# Mutating a minibinder against NuoE

The target is NADH-quinone oxidoreductase subunit NuoE from Chloroflexota.

Target sequence: MGLRETYAAEIDALLARYAQPRSAVLALLYLAQDEYGHLTDAAVREVAELIGVPPTDVFEVAGFYSLLYRQPVGRWVLQVCDDVPCCFCGAEELISALQDTLGIRVDQTTADGMFTLQRVKCLADCNRAPLLQANLEYYGNLEPAKIGELLDTLRARAASGEALSVSGRFAGQ

Starting binder: SLERLFRRFLESLVREGEYEELIRRGISEEELRRILEEFFEFIRRFMDNEEDIELMMEDFRRFLRRFVR

Backbone model:
Amino acid sequence: MGLRETYAAEIDALLARYAQPRSAVLALLYLAQDEYGHLTDAAVREVAELIGVPPTDVFEVAGFYSLLYRQPVGRWVLQVCDDVPCCFCGAEELISALQDTLGIRVDQTTADGMFTLQRVKCLADCNRAPLLQANLEYYGNLEPAKIGELLDTLRARAASGEALSVSGRFAGQ
Amino acid sequence: SLERLFRRFLESLVREGEYEELIRRGISEEELRRILEEFFEFIRRFMDNEEDIELMMEDFRRFLRRFVR
């Protein structure tokens, strides 16, 4: 089922909001991501058709925007800085503890779809290492032995129906 | 110019306390800078209508307010 079949009124409002249809591309990509969980090739092509641009233009936007996901991701995307300064402050120990506790490796998602673990560069000031970012929330000075408590808190928040910040509507709300 | 419009947007975000509010709500300063830089690059590469750019900046500001609930 396509985006227009589910969101005809919202799409029409977004297309009418801007002088040029192409200006709605970001808002439509967020709508598609919210609907499908990530940006499939079909979703990207559908957005391109709605705004009348070549799909390659829309693939480019979807590819460089860090909050637009081309692959399925967990409810929480855990990002640990592994840049050289952070490695001296225990980043590898934190990554190892997360892998052991979650039962996954970097770039994998837990079987229940709750956590994805990623390595990133340059999250924040390494004065607070070891550092972890969960979606848009920053956690510093972490003790690897206590990460289970943080993970339990994040699970409880997701289970309570808290709206997680990875997806949402851009304009038209 | 686009650079002037974006600079004005950033200055307004800081002056009105919204930059600090986003940090206080949980986004790291480095992540916020990355998001803002990606937004600038999106506008620079994909948009060319000044009125739409100004509207997009207003919409993006509203969107940012929802990142940490």

All structures and binding changes here are computed predictions, not measurements.

## The binder's C-terminal helix and an edge loop

Round 1 mutates binder Phe67, which rests on target Leu136, to Leu. How does this affect the bound state?

Result: It is predicted to be stabilised. The leucine keeps that contact and also reaches target Leu67, which may explain the gain. This variant becomes the template, the best design so far and the base for further mutations.

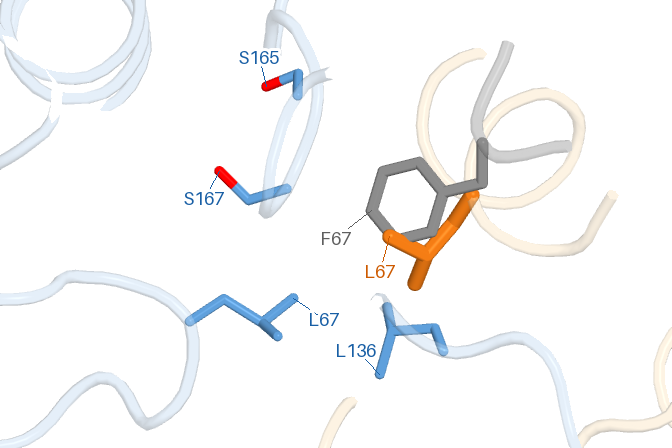
Binder Phe67 (gray) to Leu (orange), with target Leu67, Leu136, Ser165 and Ser167 in blue. In every panel, a dashed line is a polar contact in that particular model; the text counts only contacts that most of the models share.

In round 2, binder Gly26, a loop residue grazing target Tyr138, becomes Asp. Does this improve on the template's affinity?

Result: No, predicted affinity is poorer. Asp26 only brushes target Arg128, Leu136 and Tyr138, so it may sacrifice glycine's flexibility for little return.

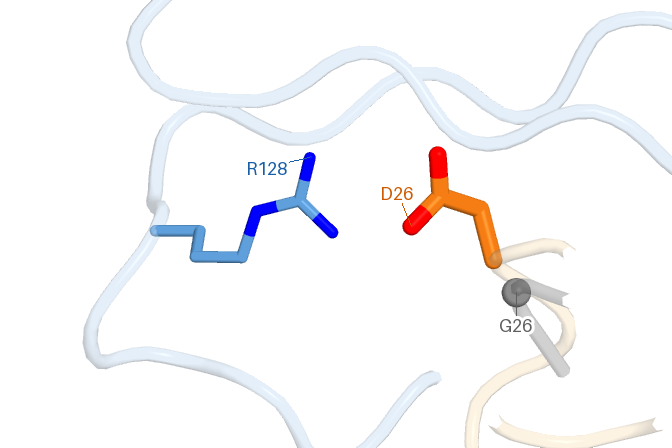
Binder Gly26 to Asp, near target Arg128.

## Around target Arg22 and Ser23

Round 3 changes binder Phe46 to Met. The ring lies against target Asp57 and Val61, while its backbone hydrogen-bonds to target Arg22. Is binding better, worse or the same?

Result: Worse, in the model. Met46 keeps these contacts and adds target Val25, so lost partners are not the explanation. A rigid ring may simply fill this site better.

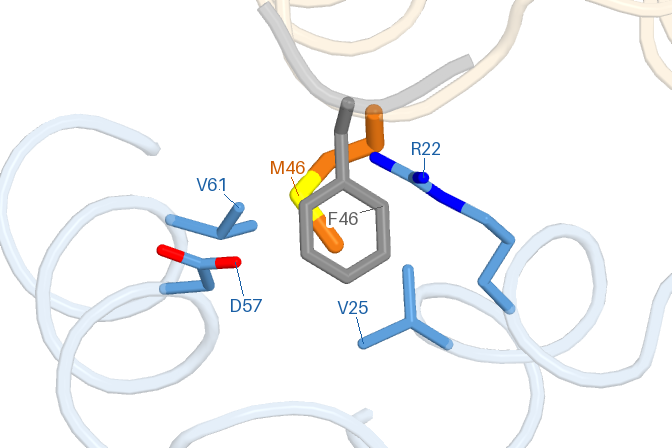
Binder Phe46 to Met, with target Arg22, Val25, Asp57 and Val61.

Round 4 turns to binder Asp52, which sits against target Tyr18 and hydrogen-bonds to target Ser23 and the backbone of Ala19 and Gln20. Does the design bind better with Asp52 to Asn?

Result: No, predicted binding is far worse. The model cannot place the binder reliably. Backbone NH groups suit a negative carboxylate, and a neutral amide is probably a poor substitute.

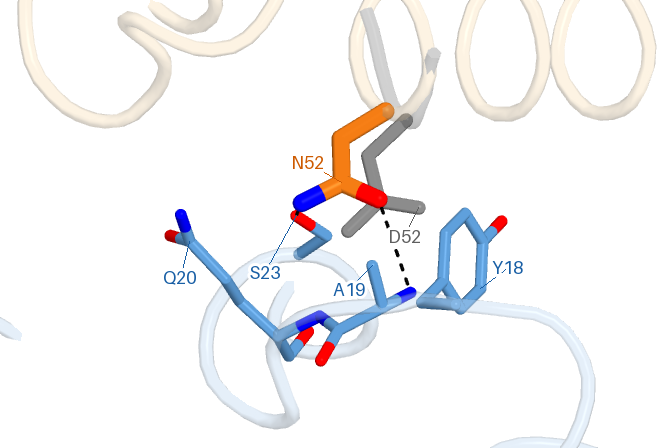
Binder Asp52 to Asn, with target Tyr18, Ala19, Gln20 and Ser23.

## The central helix and its surroundings

Round 5 combines binder Ile35 to Leu, Phe42 to Ile and Asp48 to Gln. Ile35 has no consistent partner, Phe42 touches target Val25, Leu26, Val61, Phe64 and Tyr65, and Asp48 skims target Gln20. Is this variant tighter or looser than the template?

Result: Tighter, by prediction, and all three mutations carry forward. Leu35 reaches target Tyr65 and Leu67, Ile42 keeps the ring's partners except Val25, and Gln48 stays peripheral. Binder Gly26 gains a backbone hydrogen bond with target Tyr138, while binder Leu67 leaves target Leu67. The helix may sit better, but no single mutation can take the credit.

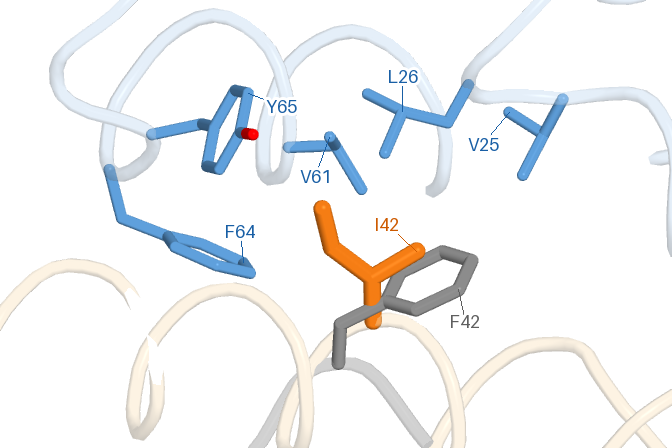
Binder Phe42 to Ile, with target Val25, Leu26, Val61, Phe64 and Tyr65.

Round 6 returns binder Leu67, now touching target Leu136, to Phe. Should we anticipate weaker binding?

Result: No, comparable binding is expected, and the template keeps Leu. Phe also touches target Leu136. Leucine's earlier advantage may have vanished with its contact to target Leu67.

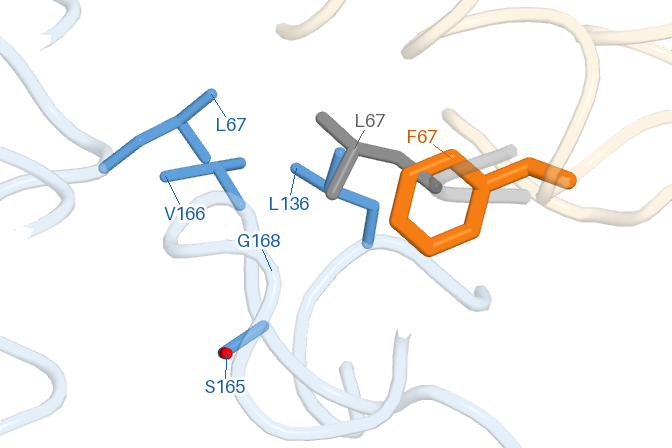
Binder Leu67 to Phe, near target Leu67, Leu136 and Ser165.

Round 7 mutates binder Arg25, which has no lasting target contact, to Asn. What happens to the bound state?

Result: Its predicted stability is essentially unaltered, so Arg stays. Asn25 finds no partner either, which probably explains the indifference.

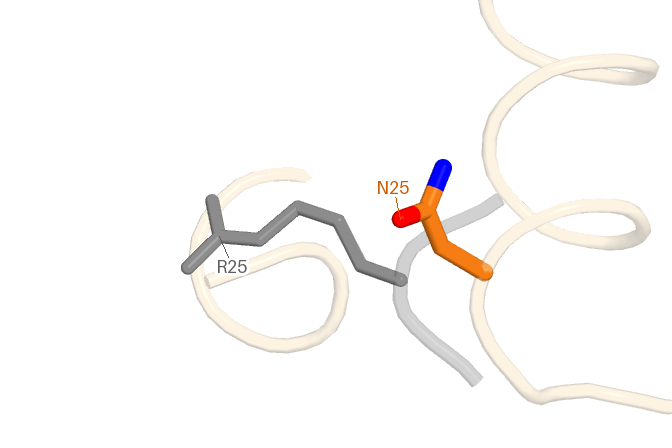
Binder Arg25 to Asn, with no target residue close enough to show.

Round 8 changes binder Leu35, nestled against target Tyr65 and Leu67, to Trp. Does affinity improve?

Result: No, computed affinity is poorer. Trp35 keeps target Leu67 but loses Tyr65, and binder residues 26 to 28 lose contacts with target Leu136 and Tyr138. The bulky ring may push that loop away.

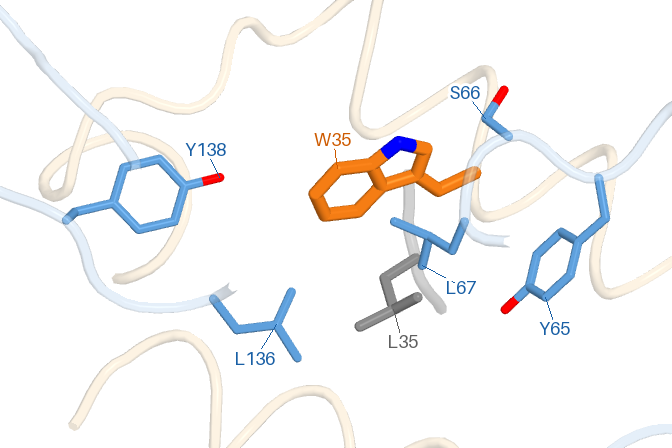
Binder Leu35 to Trp, near target Tyr65, Leu67, Leu136 and Tyr138.

## The binder's loops and adjoining helices

Round 9 combines binder Ser28 to Gln, Glu30 to Asp and Asp52 to Ser. Ser28 hydrogen-bonds to target Tyr138, Glu30 touches target Ala124, and Asp52 bonds to target Ala19, Gln20 and Ser23. Is the variant better, worse or the same?

Result: Far worse, the model predicts, with no dependable bound arrangement. Losing Asp52 is a plausible cause given round 4, though the other mutations may contribute.

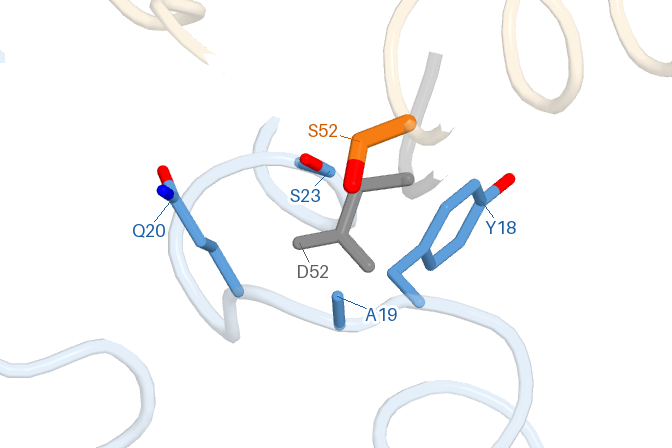
Binder Asp52 to Ser, with target Tyr18, Ala19, Gln20 and Ser23.

Round 10 trims binder Gln48, which only brushes target Gln20 and Arg22, to Gly. Does the design bind better?

Result: No, predicted binding is about the same, and Gln stays. Gly48 remains at the fringe, and despite some contacts shifting elsewhere, the side chain appears dispensable.

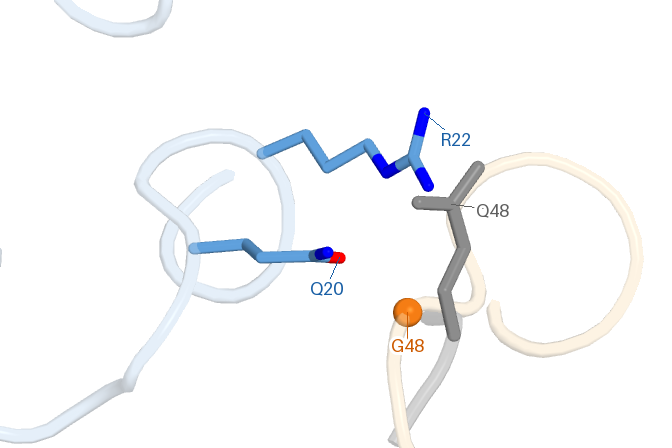
Binder Gln48 to Gly, near target Gln20 and Arg22.

Round 11 swaps binder Met47, which leans on target Ser23, for Glu. Is binding tighter or looser?

Result: Neither; modelled affinity roughly matches the template, which keeps Met. Glu47 gives up target Ser23 but gains a hydrogen bond from its backbone to target Arg22. Gains and losses across the interface may cancel.

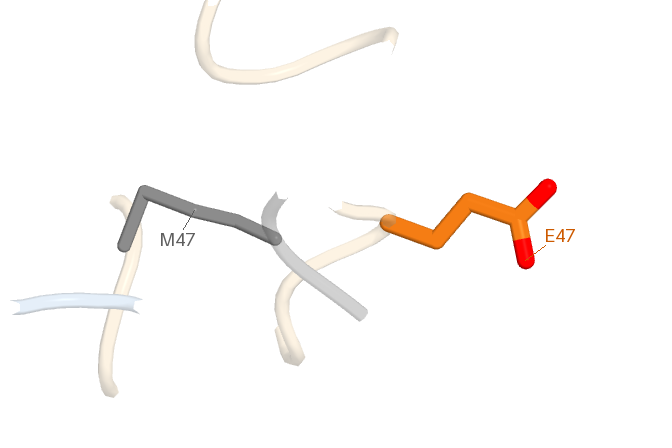
Binder Met47 to Glu, with the old binder overlaid on the new pose and no target residue close enough to show.

Round 12 changes the same Met47, beside target Ser23, to Phe. Would we expect weaker binding?

Result: Yes, far weaker binding is predicted. Phe47 makes no stable contact, and binder Arg45 loses its backbone bond to target Arg22. The tolerated Glu also lost that bond and the Ser23 contact, so these losses do not explain the drop.

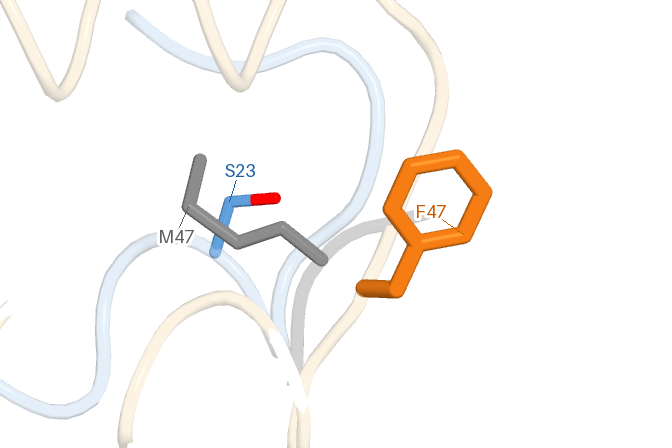
Binder Met47 to Phe, beside target Ser23.

## From target Ser66 to the rim

Round 13 combines binder Gly26 to Met, Glu38 to Met and Phe63 to Ile. Gly26 pairs with the backbone of target Tyr138, Glu38 hydrogen-bonds to target Ser66, and Phe63 touches target Tyr30 and Leu67. How does the bound state respond?

Result: It is predicted to be greatly destabilised, and no convincing complex emerges. Methionine cannot reproduce Glu38's hydrogen bonds, which may matter, but the three effects cannot be separated.

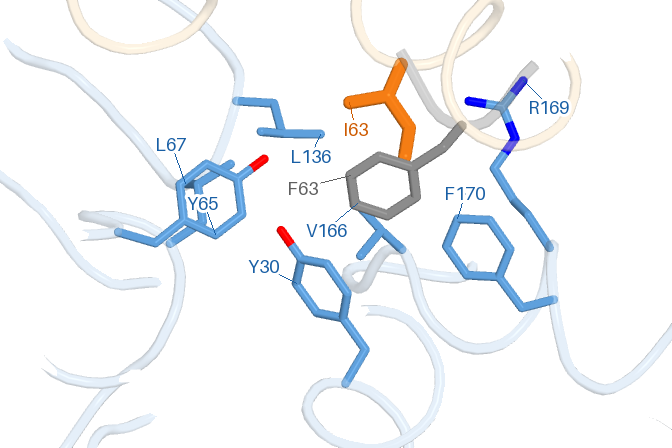
Binder Phe63 to Ile, near target Tyr30, Leu67 and Phe170.

Round 14 mutates binder Glu30, which rests on target Ala124, to Tyr. Does this give better affinity than the template?

Result: Yes, predicted affinity is better, and Tyr joins the template. It covers target Leu123 as well as Ala124, while binder Glu31 reaches target Gln133 and binder Arg66 bonds to the backbone of target Phe170. An aromatic ring probably suits the nonpolar Leu123 and Ala124 better than a carboxylate does.

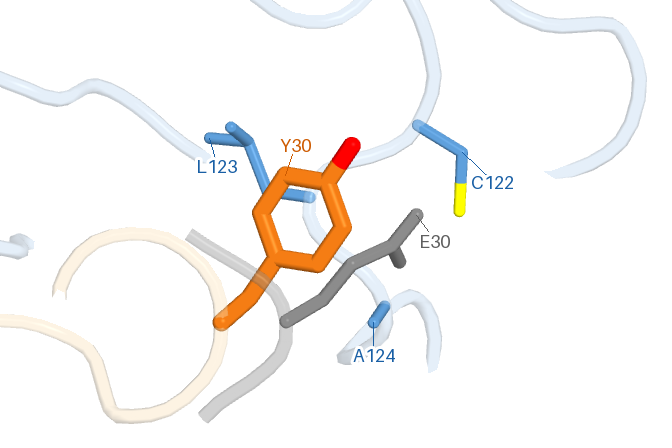
Binder Glu30 to Tyr, with target Cys122, Leu123 and Ala124.

Round 15 combines binder Glu41 to Phe, Arg45 to Trp and Asn49 to Leu. Glu41 and Arg45 touch target Phe64, Arg45 also forms a salt bridge with target Glu60, and Asn49 grazes target Ala19 and Gln20. Is binding better, worse or the same?

Result: Far worse, as modelled. Phe41 keeps target Phe64, Leu49 meets target Gln20, and Trp45 lies on target Asp57, Glu60 and Val61. Trading a salt bridge for a ring beside acidic residues may be costly, though that mutation is not tested alone.

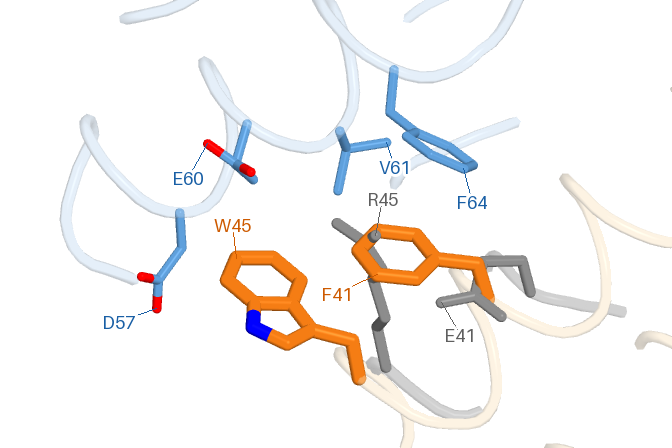
Binder Arg45 to Trp and Glu41 to Phe, with target Asp57, Glu60, Val61 and Phe64.

Round 16 changes binder Arg69, lightly touching target Glu162, to Glu. Does the design bind better?

Result: No, predicted binding is worse. Glu69 has no steady partner, perhaps because target Glu162 repels it.

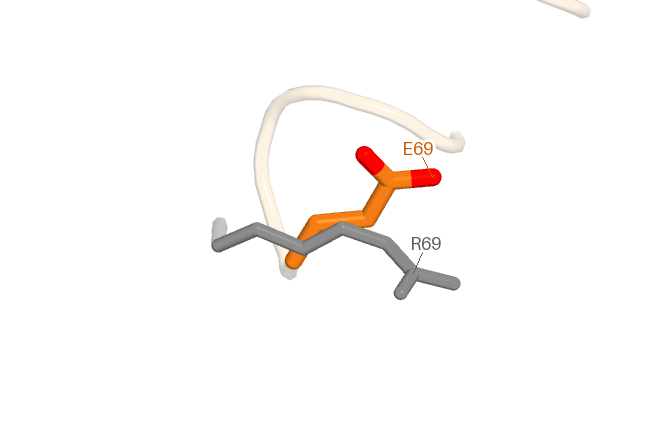
Binder Arg69 to Glu, with no target residue close enough to show.

## What NuoE wants from a binder

The best design carries Glu30 to Tyr, Ile35 to Leu, Phe42 to Ile, Asp48 to Gln and Phe67 to Leu. It is predicted to bind far better than the start, through a confidently modelled interface.

Best binder: SLERLFRRFLESLVREGEYEELIRRGISEYELRRLLEEFFEIIRRFMQNEEDIELMMEDFRRFLRRLVR

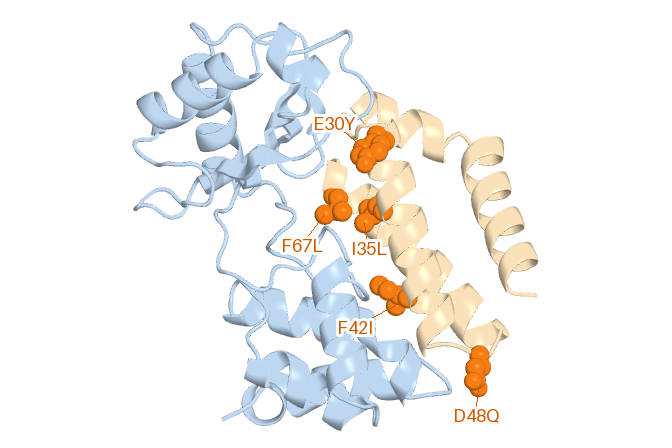
The whole complex, with the target pale blue, the binder pale orange and mutated side chains as orange spheres.

The predictions favor keeping the binder's polar anchors, most clearly Asp52 against target Ala19, Gln20 and Ser23. Glu38 at target Ser66 and Arg45 at target Glu60 also look valuable, although that evidence comes from combined mutations.

They also favor well-fitted nonpolar side chains on the binder: Tyr30 over target Leu123 and Ala124, Leu35 and Ile42 around target Tyr65, and Phe46 against target Val61. Position 67 accepts Leu or Phe in the later template, while positions 25 and 48 tolerate the substitutions tried.

The model disfavors replacing Asp52, even with Asn, along with Met at 46, Trp at 35, Phe at 47 and acidic side chains at 26 or 69.